# Designing a nanobody against a Kitasatospora recombinase domain protein

The starting design is a 116-residue nanobody, and its target is a resolvase/invertase-type recombinase catalytic domain-containing protein from Kitasatospora indigofera. Every structure and binding outcome here comes from computation, not from measurement.

Target sequence: MLQEPPHLPVGRVSVALYVVTNDPTLAEALAEHCRRYAEAREWDVAVCAEDQLPEQPLDQRTGWNSVTAALSGGSASGIVTWTRSMVAATGDSWDQLAALVADRGAFLAAAALDTPDGRTHLAQ

Starting nanobody: QVQLQESGGGLVQAGGSLRLSCVASGRISENDLLVWFRQAPGKERKFVAAIFKSKTSYAESVKGRFTISRDNAKNTVHLQMNSLKPEDTAVYYCHSIDFDEYEEYWGKGTQVTVSS

The two are predicted to dock like this:
């Protein structure tokens, strides 16, 4: 399955990075992968947030609230998470979330799945 | 260039175990993020497990049943899969992210089939 291309705003794209894990060392590694995913696409990173409990509802997650605040405030027009399961329990809930984000003129991407070729050079 | 090669897949009855291996043609270091993904027929590729240094994370559906580990001396990452279920049937892919060289690699996958 090919991911649907996100709708991008005209001009410079800026994103919020978001990861969920209970370990700070792993969180740093996952966020760094998301950052390189954004950098390869020449996207700026406006905020990097994390949470630790994937079972917690999104609206109760402090890190997720920072991400949605960045979207509402206009500092980010996209969200880059690492895997879909960080924000969605099922494929259906991912599609619903992506649609809600798209209704606000932004996009939702999962960095771990969007490098389908065997090799990618990342910008420094 | 680094190449990743998975092995250890096959046909197993539900409740059984398999151990997957992924061998890298280049050196694996502590600064590599190593990941297993799986893809069931007609479905998207999904996260299974990750290891960075000594820290691990698992998809909820496999916690307590699967264990990811690494052997840097052999340039290998493993996935020990216990208590297998038909829902675990998929092609399993090894993925590496090298933070020192800014490179990522995917393996070709190994088929795991769990019969009921």
């Amino acid at each position: 399955m090919l991911q649907e291309p996100p709708h991008l705003p005209v001009g410079r794209v800026s994103v919020a990075l978001y990861v969920v894990t209970n370990d700070p060392t792993l969180a740093e590694a996952l966020a760094e992968h998301c950052r390189r995913y954004a950098e390869a696409r020449e996207w700026d990173v406006a905020v990097c947030a994390e949470d630790q409990l994937p079972e917690q509802p999104l609206d109760q997650r402090t890190g997720w609230n920072s991400v949605t605040a960045a979207l509402s405030g206009g500092s980010a027009s996209g969200i880059v998470t690492w895997t879909r399961s960080m924000v969605a329990a099922t494929g259906d809930s991912w599609d619903q979330l992506a649609a809600l984000v798209a209704d606000r003129g932004a996009f939702l991407a999962a960095a771990a799945l969007d490098t389908p070729d065997g090799r990618t050079h990342l910008a420094q | 260039q680094v190449q990743l090669q998975e092995s250890g897949g096959g046909l197993v009855q539900a409740g059984g175990s398999l151990r997957l291996s992924c061998v890298a043609s280049g050196r694996i270091s502590e600064n590599d993020l190593l990941v297993w993904f799986r893809q069931a027929p007609g479905k998207e590729r999904k996260f299974v497990a990750a290891i960075f240094k000594s820290k691990t994370s698992y998809a909820e559906s496999v916690k307590g049943r699967f264990t990811i580990s690494r052997d840097n001396a052999k340039n290998t990452v493993h996935l020990q899969m216990n208590s297998l279920k038909p829902e675990d049937t998929a092609v399993y892919y090894c993925h590496s992210i090298d933070f020192d060289e800014y490179e990522e690699y995917w393996g070709k996958g190994t088929q795991v089939t769990v019969s009921s």

Residues are numbered sequentially along each chain, not by an antibody scheme.

The nanobody sits on the target using both its CDR loops and its framework. Its Leu33, Val35 and Phe47 gather around the target's Trp82, while its Phe37 and Arg45 rest on the target's Leu113. In CDR2, Phe52 covers the target's Thr25 and Ala29. In CDR3, Phe99 lies along a target helix, against Ala29, Glu32, His33 and Arg36. Salt bridges link the nanobody's Glu44, Lys55 and Glu103 to the target's Arg84, Asp23 and Arg119, respectively.

Each mutant is built from, and compared with, the best design so far, called the baseline.

1. Ala50Pro, in CDR2, ranks better and becomes the baseline. Alanine has no lasting contact, whereas proline meets the target's Trp82, and the pose shifts. Proline rings often stack well on aromatic side chains, which may explain the gain.

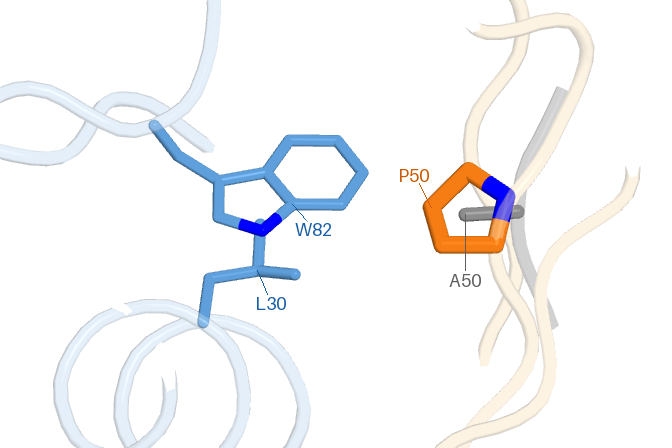
Ala50Pro near the target's Leu30 and Trp82, with the old side chain gray, the new one orange and target residues blue. Only one of the repeated predictions is pictured each time, with dashes for its possible hydrogen bonds; a bond that most other predictions lack is treated as absent in the text.

2. Val35Phe with Lys55Asp gives much lower predicted affinity, and no reliable pose emerges. Phenylalanine may crowd the target's Trp82 where valine fits, and aspartate would turn the salt bridge with the target's Asp23 into a repulsion. Either change could be responsible.

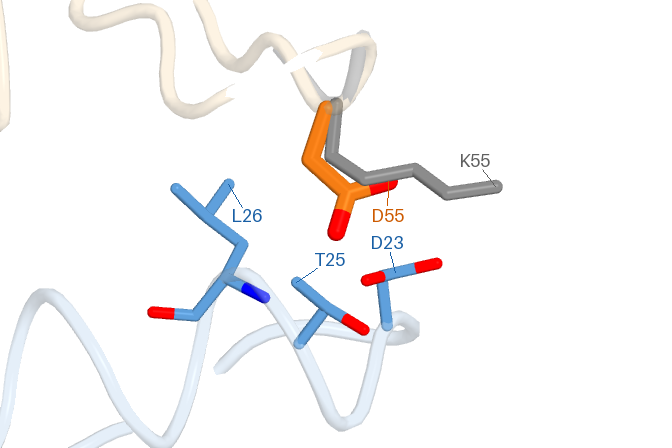
Lys55Asp overlaid on the baseline pose, with the target's Asp23, Thr25 and Leu26.

3. Pro50Ala with Glu104Lys ranks far worse. The pair removes the proline from the target's Trp82 and reverses a CDR3 charge beside the target's His33. The mutant cannot be placed with confidence, so its contacts cannot show how the two changes share the loss.

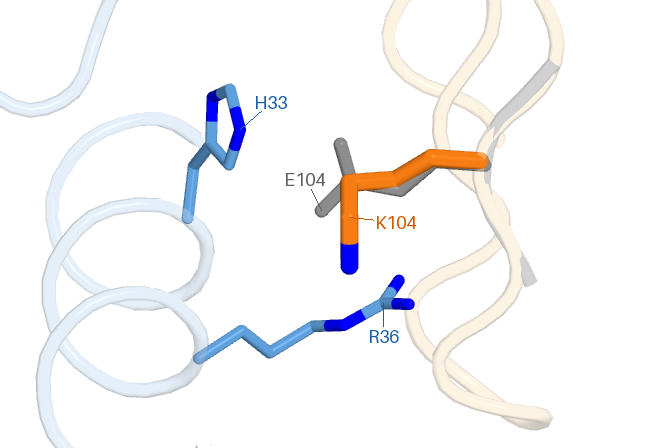
Glu104Lys overlaid on the baseline pose, with the target's His33 and Arg36.

4. Pro50Tyr underperforms in silico. Tyrosine gives up the target's Trp82 for a hydrogen bond to Thr21 and packing against Leu26. The pose shifts, rearranging the contacts of the nanobody's Leu33 and Phe52 and taking its Phe47 off Trp82. The larger ring seems to disturb more than it adds.

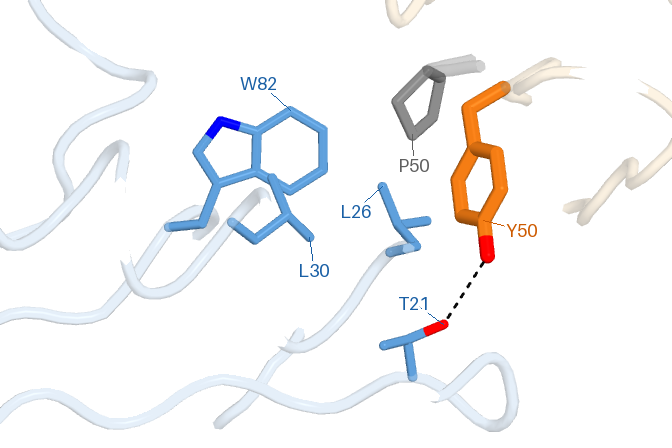
Pro50Tyr among the target's Thr21, Leu26, Leu30 and Trp82.

5. With Phe99Trp, predicted affinity is much lower. Phenylalanine fits along the target helix from Ala29 to Arg36, but the tryptophan mutant finds no dependable pose. Its double ring is probably too bulky for this site.

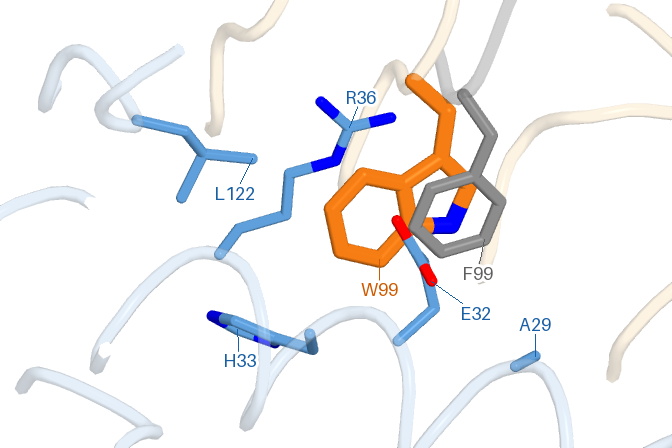
Phe99Trp with the target's Ala29, Glu32, His33 and Arg36.

6. Ser57Tyr, in CDR2, outperforms the baseline in silico and is kept alongside Pro50. Serine only grazes the target's Leu26, while tyrosine settles against Val20, Thr21 and Leu26. The ring likely buries surface that serine is too short to reach.

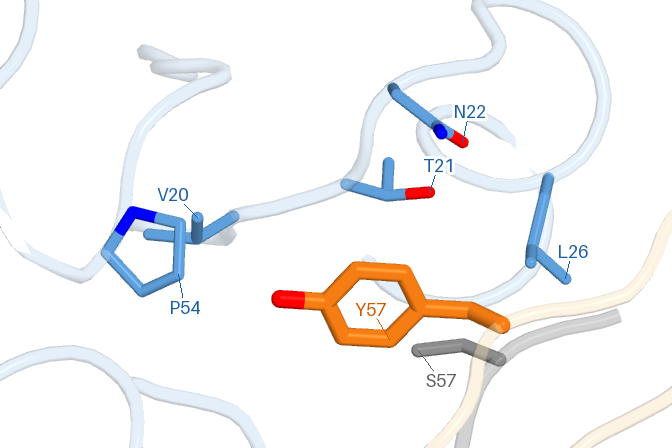
Ser57Tyr with the target's Val20, Thr21, Asn22 and Leu26.

7. Val35Asp with Phe52Trp ranks far worse, leaving the pose uncertain. Aspartate would put a charge into the hydrophobic contact with the target's Trp82, which is usually costly. Tryptophan may also overfill the place where phenylalanine meets the target's Thr25 and Ala29.

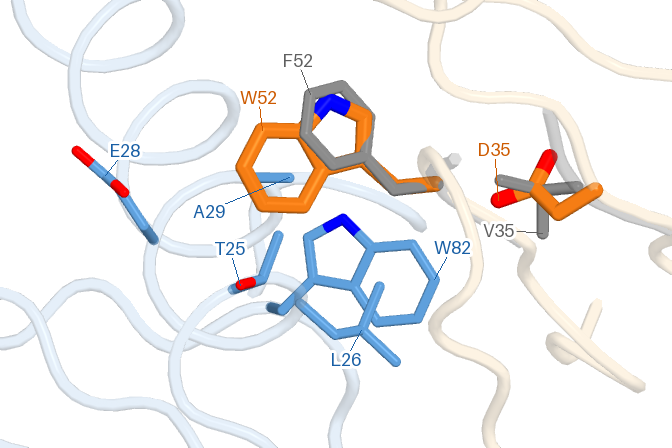
Phe52Trp and Val35Asp overlaid on the baseline pose, with the target's Thr25, Ala29 and Trp82.

8. For Phe99Tyr with Tyr105Leu, both in CDR3, predicted affinity is lower. Tyr99 still lies against the target's Ala29, Glu32 and Arg36 and adds hydrogen bonding to the helix backbone, but it loses the packing against His33. Position 105 has no stable contact either way. The new polar bonds may not repay the lost packing, though an indirect effect of Leu105 is possible.

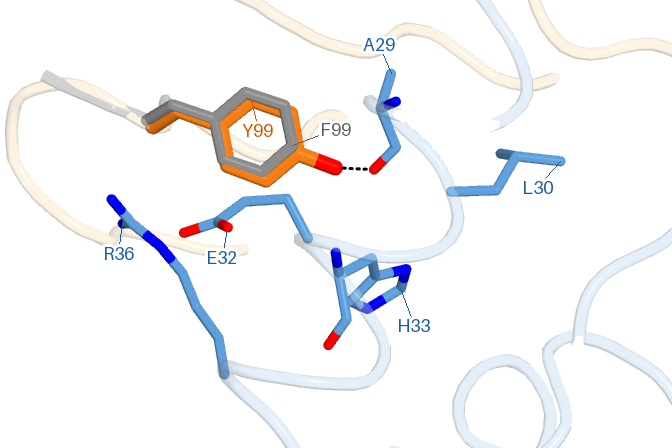
Phe99Tyr beside the target's Ala29, Glu32, His33 and Arg36.

9. Tyr105Trp ranks about the same and is not kept. Unlike tyrosine, tryptophan reaches the target's His121, and the nanobody's Lys108 picks up the target's Gln124. These contacts near the end of the target chain apparently add little.

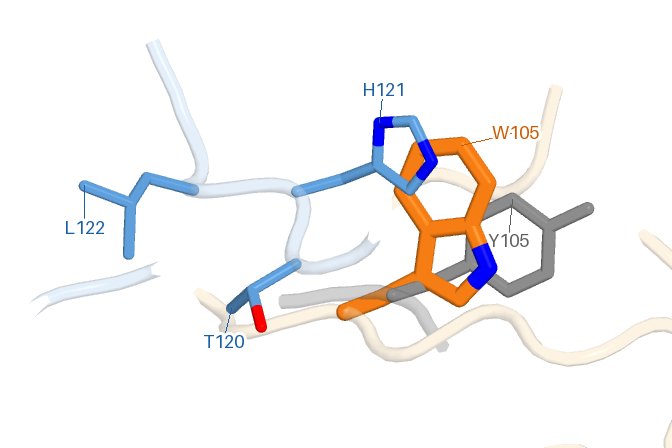
Tyr105Trp with the target's Thr120, His121 and Leu122.

10. Lys53Phe with Tyr102His underperforms in silico. In CDR2, lysine brushes the target's Thr25, while phenylalanine finds no steady partner. In CDR3, histidine, like tyrosine before it, both touches and hydrogen bonds to the target's Arg36. These small differences do not clearly explain the drop.

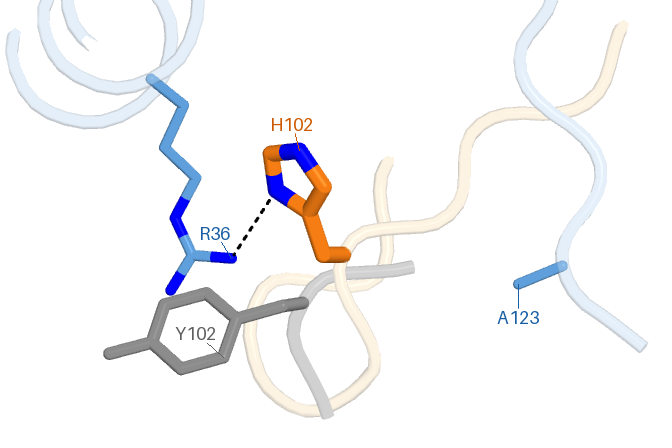
Tyr102His with the target's Arg36 and Ala123.

11. Ile97Val with Tyr102Asp has higher predicted affinity, and both changes join the baseline. The smaller valine keeps its contact with the target's His33, which the nanobody's Leu33 now also reaches. Aspartate replaces tyrosine's packing and backbone hydrogen bond to the target's Arg36 with a salt bridge. That charge pairing is a plausible source of the gain, but neither change is tested alone.

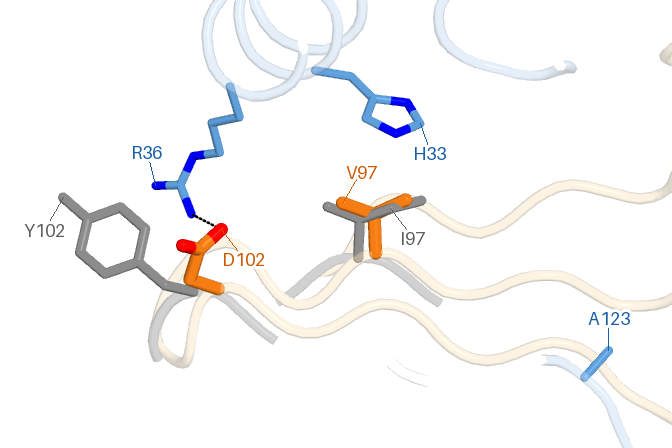
Tyr102Asp and Ile97Val with the target's His33, Arg36 and Ala123.

12. Glu104Lys leaves predicted affinity about level, and the baseline keeps glutamate. Glutamate rests on the target's His33 and hydrogen bonds to it, whereas lysine only skims His33 and Asp114, so that bond looks dispensable here. The large loss in mutant 3 may therefore depend on removing Pro50, or on that earlier baseline.

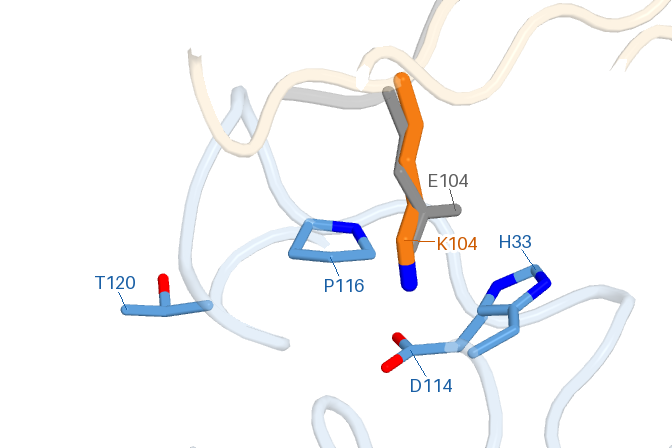
Glu104Lys with the target's His33, Asp114, Pro116 and Thr120.

13. Asp102Tyr with Glu103Thr ranks worse. Tyrosine still leans on the target's Arg36, but the salt bridge is gone. Position 103 has no persistent contact in this baseline or in the mutant, which suggests, without proving it, that losing Asp102 is what matters.

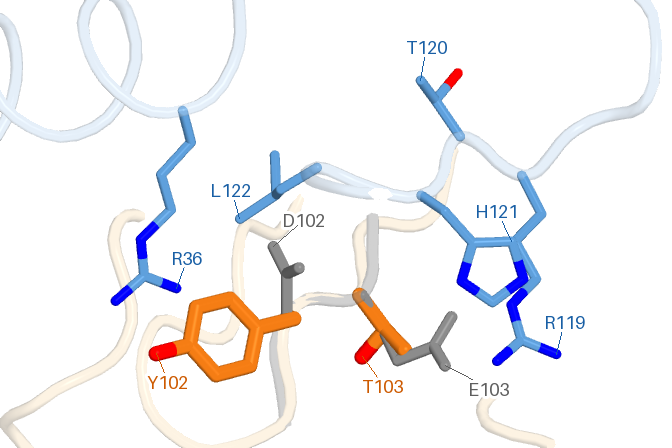
Asp102Tyr and Glu103Thr with the target's Arg36 and Arg119 to Leu122.

14. Phe99Asp underperforms in silico by a wide margin. The ring's packing along the target helix disappears, leaving a faint touch on Arg36. As the pose shifts, the nanobody's Phe37 leaves the target's Leu113, and the nanobody's Tyr57 leaves the target's Val20. A short, charged side chain apparently cannot replace the ring, even with an arginine nearby.

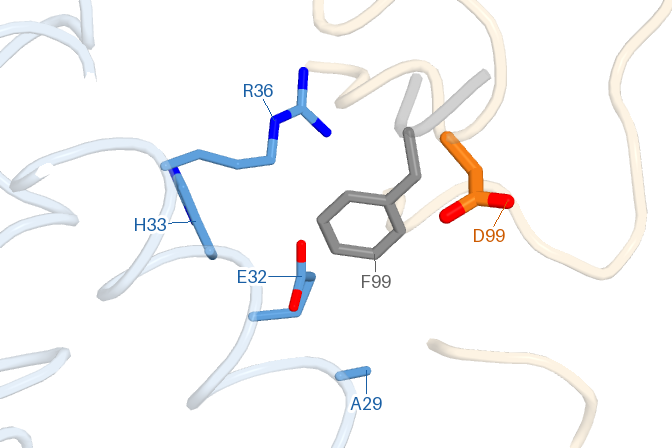
Phe99Asp with the target's Ala29, Glu32, His33 and Arg36.

15. After Leu33Arg, in CDR1, predicted affinity is far lower. Leucine nestles against the target's Leu30 and His33, while the arginine mutant has no convincing pose. A long, charged side chain is probably hard to accommodate in this largely hydrophobic spot.

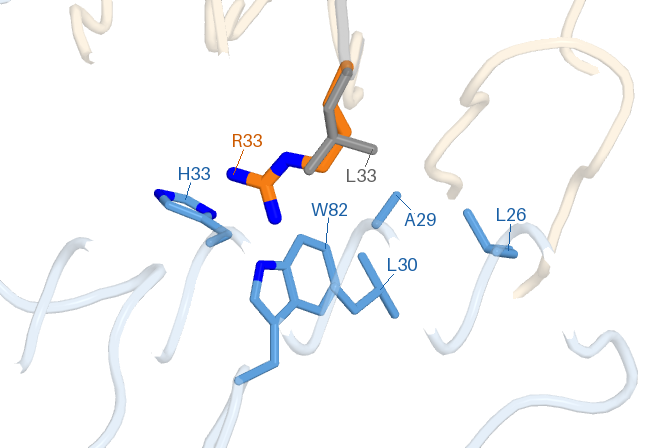
Leu33Arg overlaid on the baseline pose, with the target's Leu26, Leu30, His33 and Trp82.

16. Phe99Leu ranks worse. Leucine holds on to the target's Ala29 and Glu32 but loses His33 and Arg36, including the backbone hydrogen bond to Arg36. Hydrophobicity alone seems insufficient without the reach of the flat ring.

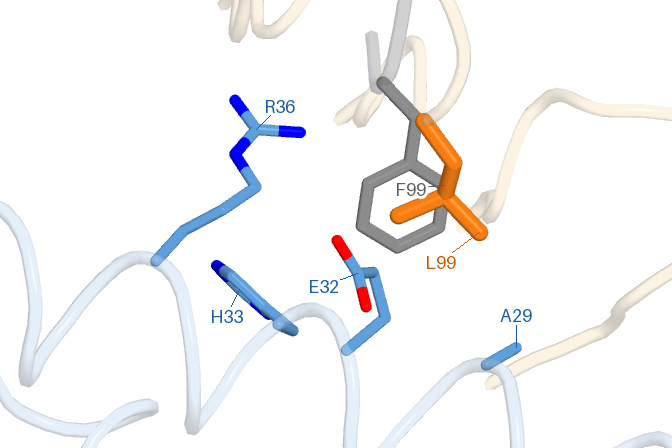
Phe99Leu with the target's Ala29, Glu32, His33 and Arg36.

The best design overall is mutant 11, which carries Ala50Pro, Ser57Tyr, Ile97Val and Tyr102Asp. It ranks far better than the starting nanobody, and its interface is predicted with confidence.

Final nanobody: QVQLQESGGGLVQAGGSLRLSCVASGRISENDLLVWFRQAPGKERKFVAPIFKSKTYYAESVKGRFTISRDNAKNTVHLQMNSLKPEDTAVYYCHSVDFDEDEEYWGKGTQVTVSS

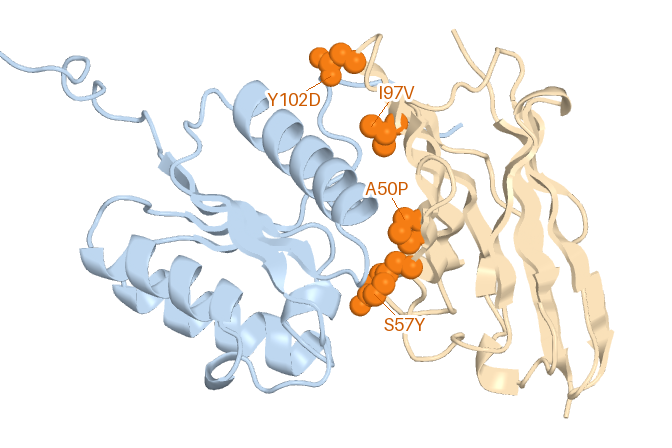
The whole final complex, with the target pale blue, the nanobody pale orange and side chains that differ from the start as orange spheres.

Against this target, the predictions favor a close hydrophobic fit around the target's Trp82, supplied by the nanobody's Val35, Phe37, Phe47 and Pro50, with its Leu33 against the target's Leu30 and His33. Along that target helix, they favor phenylalanine at nanobody position 99, accompanied by valine at 97 and an aspartate at 102 facing the target's Arg36. They also favor tyrosine at nanobody position 57, covering the target's Val20 to Asn22 and Leu26. The nanobody's Phe52 packing and its Glu44 and Lys55 salt bridges persist, though none is tested alone, while its positions 104 and 105 appear more tolerant.

The predictions argue against putting a charge at nanobody positions 33 or 99, and against larger rings such as tyrosine at 50 or tryptophan at 99. On the weaker evidence of paired changes, they also discourage bulk or charge at 35, tryptophan at 52, and an acidic residue at 55 opposite the target's Asp23.